Antibody recognition of a response regulator receiver domain

A surface that mixes oily side chains, charged groups and exposed backbone poses a chemical problem: a partner must cover the nonpolar parts without depriving polar atoms of hydrogen bonds. Here, two helices and nearby loops form such a site on a response regulator receiver domain-containing protein from Tepidamorphaceae. All structures and binding changes below are computed by a model that judges predicted interfaces; none is measured.

Target sequence: MFHVVEDDAAVADALVLMLREFDHEVRSYPDAEEFLREARLAGSDTVIVDLALPGMGGGELVRFLETIADPPRVVVISGEPQGELDRHLEGLPKLPVIRKPVDVEDLRRLF

Starting antibody Fv: VH: QVQLQQPGAEVVKPGASVRLSCKASGYTDTRPGNNWVKQRPGQGLEWIGNINPSRGKANHNEKFKSKATLTADTSSSTAYMQLSSLTSDDSAVYYCARPIQFPEFFAYWGQGTTLTVSS VL: DVQMTQSPASLSVSVGETVTITCRASENAFPPVAWYQQKQGKSPQLLVYAFPVPGAGVPSRFSGSGSGTQYSLKINSLQSEDFGSYYCQHAKKGTTTFGSGTKLEIK

Modelled complex:
Amino acid sequence: MFHVVEDDAAVADALVLMLREFDHEVRSYPDAEEFLREARLAGSDTVIVDLALPGMGGGELVRFLETIADPPRVVVISGEPQGELDRHLEGLPKLPVIRKPVDVEDLRRLF
Amino acid sequence: QVQLQQPGAEVVKPGASVRLSCKASGYTDTRPGNNWVKQRPGQGLEWIGNINPSRGKANHNEKFKSKATLTADTSSSTAYMQLSSLTSDDSAVYYCARPIQFPEFFAYWGQGTTLTVSS
Amino acid sequence: DVQMTQSPASLSVSVGETVTITCRASENAFPPVAWYQQKQGKSPQLLVYAFPVPGAGVPSRFSGSGSGTQYSLKINSLQSEDFGSYYCQHAKKGTTTFGSGTKLEIK
Repeated sequence: MFHVVEDDAAVADALVLMLREFDHEVRSYPDAEEFLREARLAGSDTVIVDLALPGMGGGELVRFLETIADPPRVVVISGEPQGELDRHLEGLPKLPVIRKPVDVEDLRRLF
Repeated sequence: QVQLQQPGAEVVKPGASVRLSCKASGYTDTRPGNNWVKQRPGQGLEWIGNINPSRGKANHNEKFKSKATLTADTSSSTAYMQLSSLTSDDSAVYYCARPIQFPEFFAYWGQGTTLTVSS
Repeated sequence: DVQMTQSPASLSVSVGETVTITCRASENAFPPVAWYQQKQGKSPQLLVYAFPVPGAGVPSRFSGSGSGTQYSLKINSLQSEDFGSYYCQHAKKGTTTFGSGTKLEIK
């Protein structure tokens, strides 16, 4: 199952549609707080995180997901410059990063 | 909706063993493990360990590894903790607890079993 | 394992005051830090987890914060039902450590 954490509704809807075309189950969340409240994670799940989230930032969410007992696969999406991306991910293992705008080939490589 | 049912009290003699139970009802997800927490009178919370009911795998706080044996019966949705070689230090309230979203955080708690070790 | 030192051990306050309870970790920890409330004679209840996220049905007057080794629970405009004991929790890779507790008493 895929979880999409993205506050831009147009980006979230596009990701959901693309993932569903590959026959994946997917749910989207407008911020990290709703994801943390509502998501039921399994270790086989993938979480796609936008770094630029309101409230709890995407980098903080990624750091949290790395500490849980059965961490999911984490993929970062960002429209930010490389310097901001590096700051958000400082101290974390290397993660797959997809730069905005997201296209189908970017998602296909996750399968 | 989810409830964890524990017996209210147990009285046992020193040197004996006891098996405490925790039955889940209103259950919608089998993945979260069952956790056990000790609280002596007037004291704080101590995590004893957990058991994953689908695999029967237990993890323990090292302090309790030889004291507590954790088991589960998936057919009855019941977790068990056996405490051995009981002493007065084992007199406490024992809670069972289960997570919802993340296995680290205990959203559901039983009402606790008060264990009294007395001659 | 990460040790959690909680302070103060007890606190006497009046209804309407703002309270801050602190937990210090023995090493740098990312949150997963949680806070539990235990009223006398009752089971603990989850208040805040992953440090900013409130538990189900938890009033907005409860908030968590922190970074590195220091984490706090803040209770704004204390209500009479808020008296009891409070515990922080750190969890990592399926193991859990609780703080020593803070007893919040009416003045």

Numbering is sequential along each chain. The parent is the best design so far, initially this Fv.

1. Light-chain positions 31 and 32 both change from P to S. P31 grazes target F64 and T67, while P32 rests on F64. The variant ranks far higher and becomes the parent. S31 hydrogen-bonds to target E60, and S32 contacts target F64 and T67, hydrogen-bonding to the latter. The pose shifts, bringing heavy-chain Q101 onto target L41 and heavy-chain F102 onto target F35. Trading rigid rings for small hydroxyl-bearing residues probably lets the loop settle, though neither edit can be credited alone.

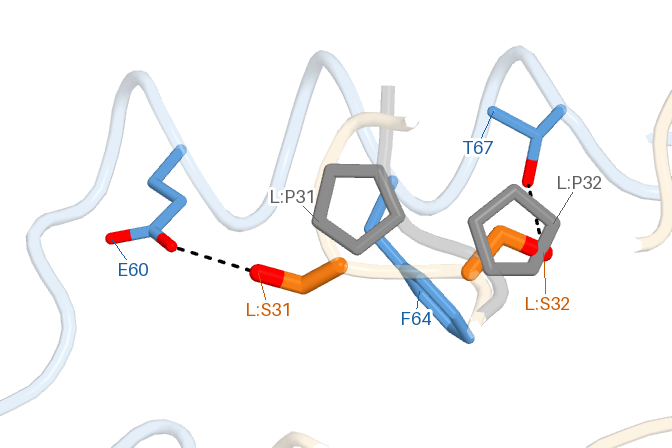
Light-chain P to S at positions 31 and 32 near target E60, F64 and T67, with old side chains gray, new ones orange and target residues blue. Only one of the repeated predictions is pictured each time, with dashes for its possible hydrogen bonds; the text follows the consensus of the predictions, so the two can differ.

2. The light chain takes S to G at position 32 and K to V at position 93. S32 touches target F64 and T67, and K93 hydrogen-bonds to the backbone of target E66 and T67. The predicted effect is strongly negative. No reliable pose emerges, so lost anchoring is only a possible explanation.

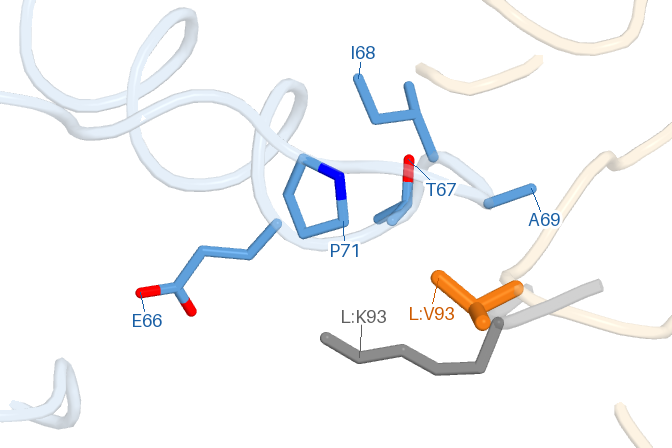
Light-chain K to V at position 93, with target E66, T67, I68, A69 and P71.

3. Heavy-chain P to K at position 103 accompanies light-chain P to F at position 52. The first proline brushes target L36 and F64; the second lies against target E33. This variant ranks lower. K103 hydrogen-bonds to the backbone of target L36 and R37, and F52 contacts target E33 and M56. Partly burying a charge may cost more than these contacts repay, but either edit could be responsible.

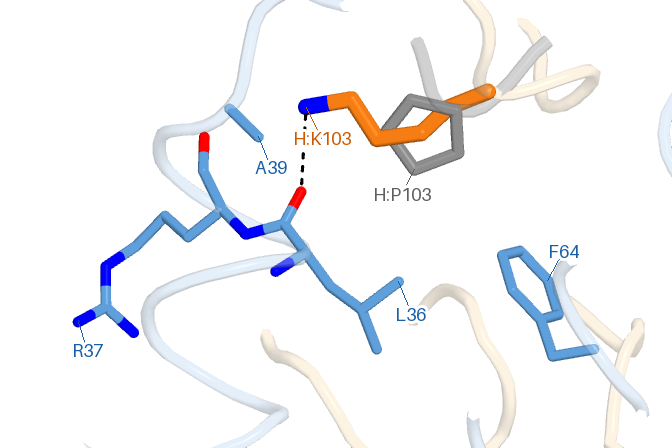
Heavy-chain P to K at position 103, with target L36, R37, A39 and F64.

4. The sole edit is light-chain P to I at position 52, where proline contacts target E33. It is predicted to destabilize the complex. Isoleucine keeps that contact, while light-chain F51 moves from target L36 and F64 to M56. These changes do not clearly explain the penalty.

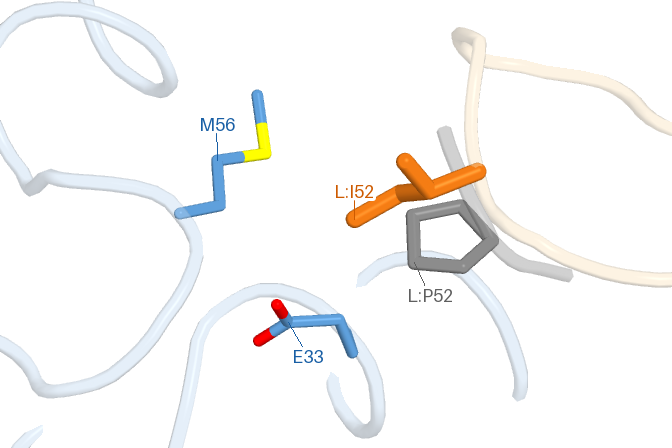
Light-chain P to I at position 52, with target E33 and M56.

5. The light-chain edits are S to A at position 31 and G to K at position 94. S31 hydrogen-bonds to target E60, and G94 skims target A69. The pair ranks far lower. A31 only grazes target F64, K94 gains no firm contact, and heavy-chain R55 loses its salt bridge to target D70. The missing hydroxyl plausibly matters, although the lysine may contribute.

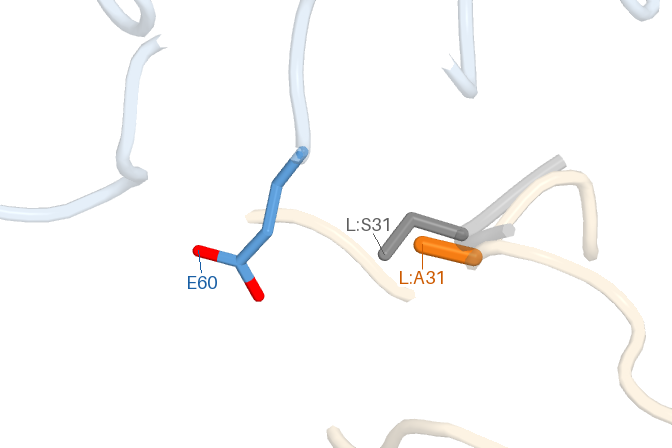
Light-chain S to A at position 31, beside target E60.

6. Heavy-chain F to M at position 102 replaces a ring nestled among target F35, L36, A39, L41, F64 and L65. The predicted effect is negative. Methionine retains only L36 and F64, and heavy-chain Q101 releases target L41. A slim, flexible side chain apparently fills this hydrophobic patch less well than a broad ring.

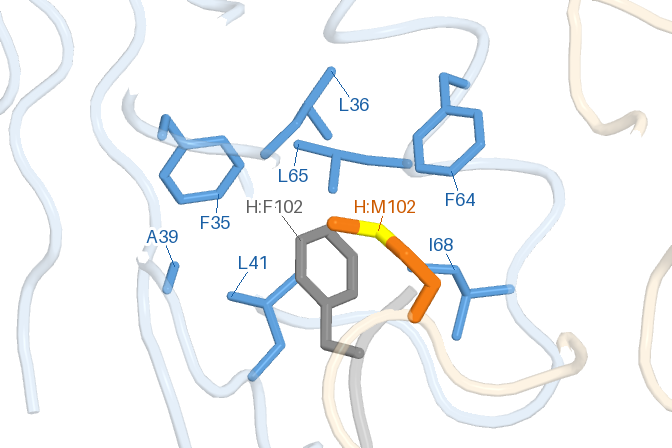
Heavy-chain F to M at position 102, among target F35, L36, A39, L41, F64, L65 and I68.

7. The light chain receives P to Y at position 52 and A to I at position 91. P52 meets target E33, whereas A91 scarcely reaches target T67. Together, the edits are predicted to destabilize the complex greatly. Y52 hydrogen-bonds to target E33 and the M56 backbone, I91 remains marginal, and light-chain F51 leaves target L36 and F64. Added bulk may strain the loops despite the new bonds.

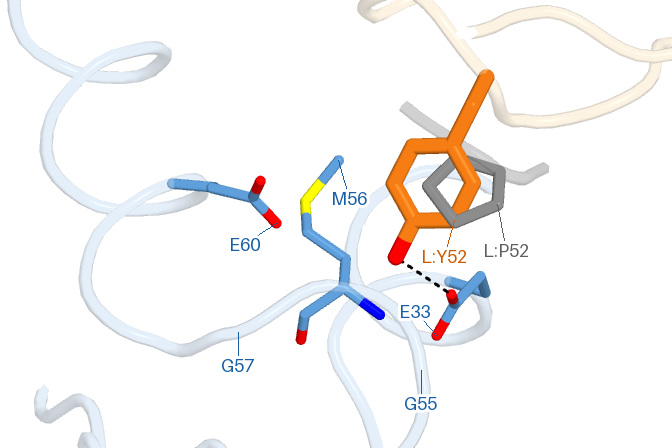
Light-chain P to Y at position 52 near target E33, M56 and E60, with the old binder superimposed on the new pose.

8. Heavy-chain F to K at position 102 joins light-chain F to L at position 30. F102 occupies the hydrophobic patch, and F30 leans on target R63 and T67. The variant ranks far lower. Its pose is too uncertain to assign contacts, but placing a charge among nonpolar residues is a likely liability.

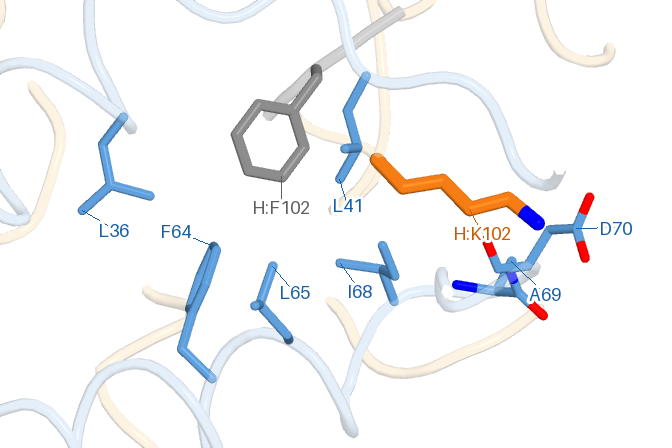
Heavy-chain F to K at position 102, overlaid on the parent's pose near target L36, L41, F64, L65 and I68.

9. Two light-chain rings change: F to Y at position 30 and F to S at position 51. F30 contacts target R63 and T67; F51 covers target L36 and F64. The ranking is essentially unchanged, and the parent stays. Y30 preserves its predecessor's contacts, while S51 makes no lasting ones. Heavy-chain P103 and F105 now press against target F64, perhaps compensating.

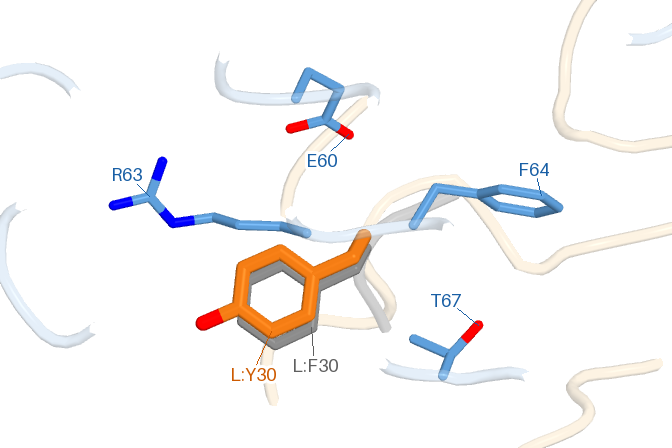
Light-chain F to Y at position 30, with target E60, R63, F64 and T67.

10. Heavy-chain E to Y at position 104 comes with light-chain F to W at position 51. E104 hydrogen-bonds to the target A69 backbone, and F51 lies on target L36 and F64. The predicted effect is large and negative. With no dependable pose, the cause stays open: losing the carboxylate and crowding by larger rings are both plausible.

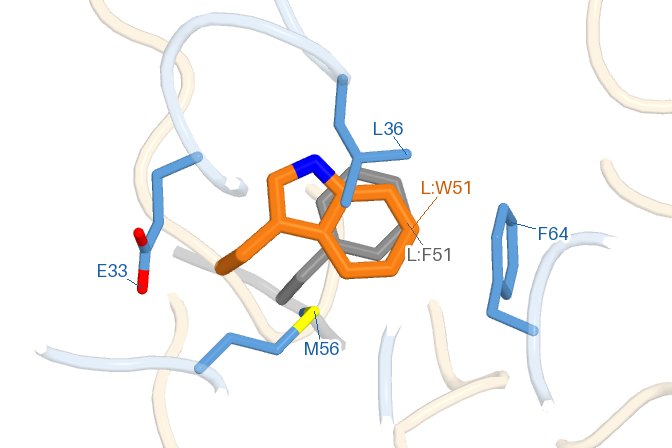
Light-chain F to W at position 51, with target E33, L36, M56 and F64.

11. The heavy chain takes R to Q at position 31 and F to M at position 102. R31 brushes target A42 and G43, while F102 fills the hydrophobic patch. The combination ranks lower. Q31 finds no stable partner, and M102 merely skims target L41 and I68. As in variant 6, losing the ring could account for the decline.

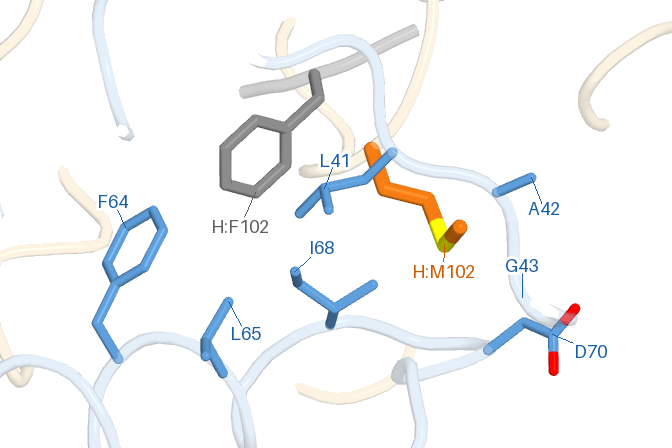
Heavy-chain F to M at position 102, with target L41, F64, L65 and I68.

12. The heavy-chain edits are R to K at position 31 and E to D at position 104. R31 lightly touches target A42 and G43; E104 bonds to the target A69 backbone. The predicted effect is about neutral, and neither edit is kept. K31 has no persistent contact, but D104 preserves the backbone bond, suggesting that either acid can serve.

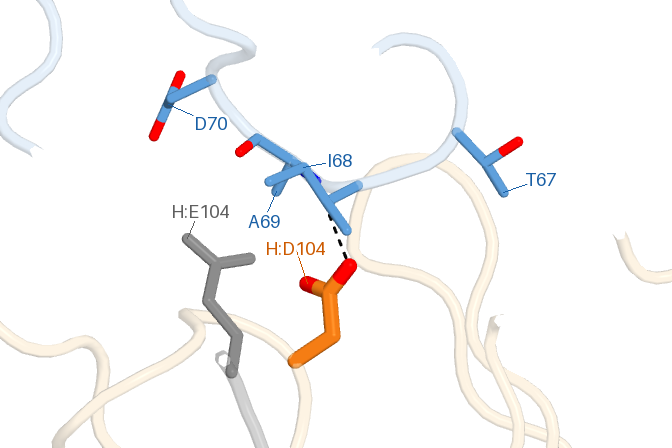
Heavy-chain E to D at position 104, with target T67, I68, A69 and D70.

13. Heavy-chain R to D at position 55 is paired with heavy-chain Q to G at position 101. R55 forms a salt bridge with target D70, and Q101 rests on target L41, hydrogen-bonding to its backbone. The edits are predicted to destabilize the complex. Neither replacement holds a contact, so either loss may explain the result.

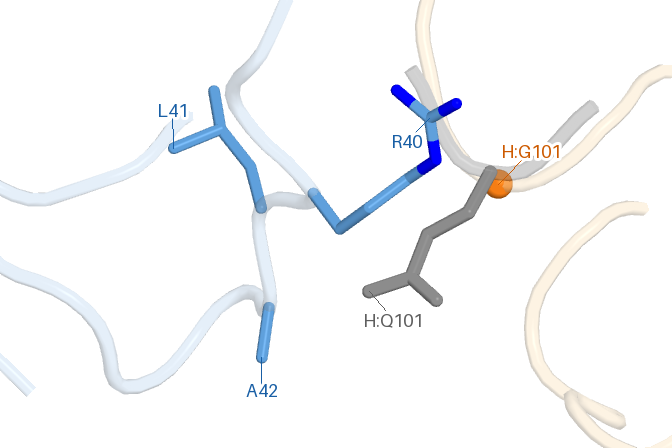
Heavy-chain Q to G at position 101, with target R40, L41 and A42.

14. Heavy-chain P to L at position 103 replaces a residue that grazes target L36 and F64. The variant ranks higher and becomes the parent. L103 packs against target F64, heavy-chain Q101 gains target R40, and heavy-chain E104 settles against target I68 and A69. Heavy-chain F102 gives up target F64 and L65, and light-chain S32 loses its hydrogen bond to target T67. Leucine's longer nonpolar reach and freer backbone probably outweigh those losses.

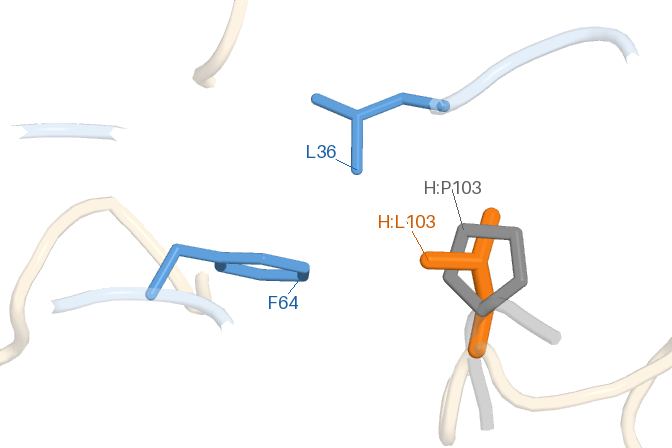
Heavy-chain P to L at position 103, with target L36 and F64.

15. Light-chain P to I at position 52 recurs in the new parent, whose proline still touches target E33. The variant ranks about level, and the parent stays. Isoleucine keeps the contact, and light-chain F51 again trades target L36 and F64 for M56. The edit's cost evidently depends on context; heavy-chain L103 may cushion it by covering target F64.

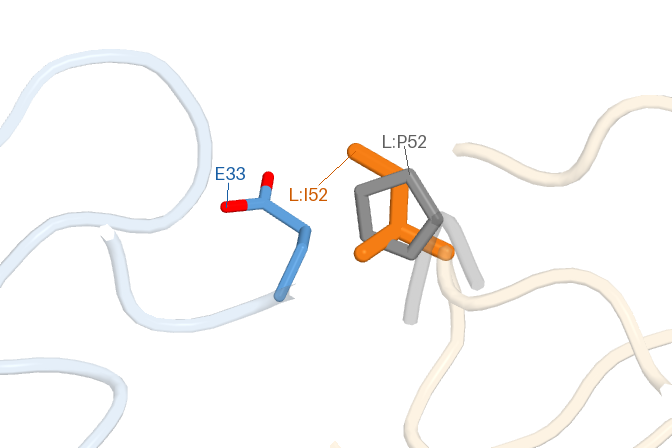
Light-chain P to I at position 52, beside target E33.

The best design combines light-chain S31 and S32 with heavy-chain L103. It ranks far higher than the start, with a confidently predicted interface.

Final sequence: VH: QVQLQQPGAEVVKPGASVRLSCKASGYTDTRPGNNWVKQRPGQGLEWIGNINPSRGKANHNEKFKSKATLTADTSSSTAYMQLSSLTSDDSAVYYCARPIQFLEFFAYWGQGTTLTVSS VL: DVQMTQSPASLSVSVGETVTITCRASENAFSSVAWYQQKQGKSPQLLVYAFPVPGAGVPSRFSGSGSGTQYSLKINSLQSEDFGSYYCQHAKKGTTTFGSGTKLEIK

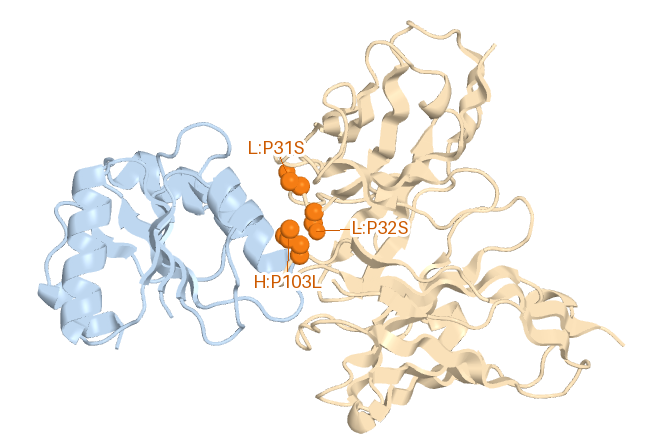
The final complex, with the target pale blue, the binder pale orange and side chains that differ from the start as orange spheres.

The predictions favor a nonpolar center: phenylalanine at heavy-chain 102 against target F35, L36, A39, L41 and I68, and leucine at heavy-chain 103 against target F64. Beside it, they favor small polar serines at light-chain 31 and 32.

Evidence for the rim comes from paired edits and is less certain. It supports an acid at heavy-chain 104 for the target A69 backbone, phenylalanine or tyrosine at light-chain 30 against target R63 and T67, lysine at light-chain 93 beside target E66, and retention of heavy-chain R55 and Q101.

The predictions disfavor methionine at heavy-chain 102, along with variants carrying lysine at heavy-chain 102 or 103 or an aromatic ring at light-chain 52. Overall, they favor close hydrophobic packing with polar anchors around it, and extra hydrogen bonds alone do not ensure a higher rank.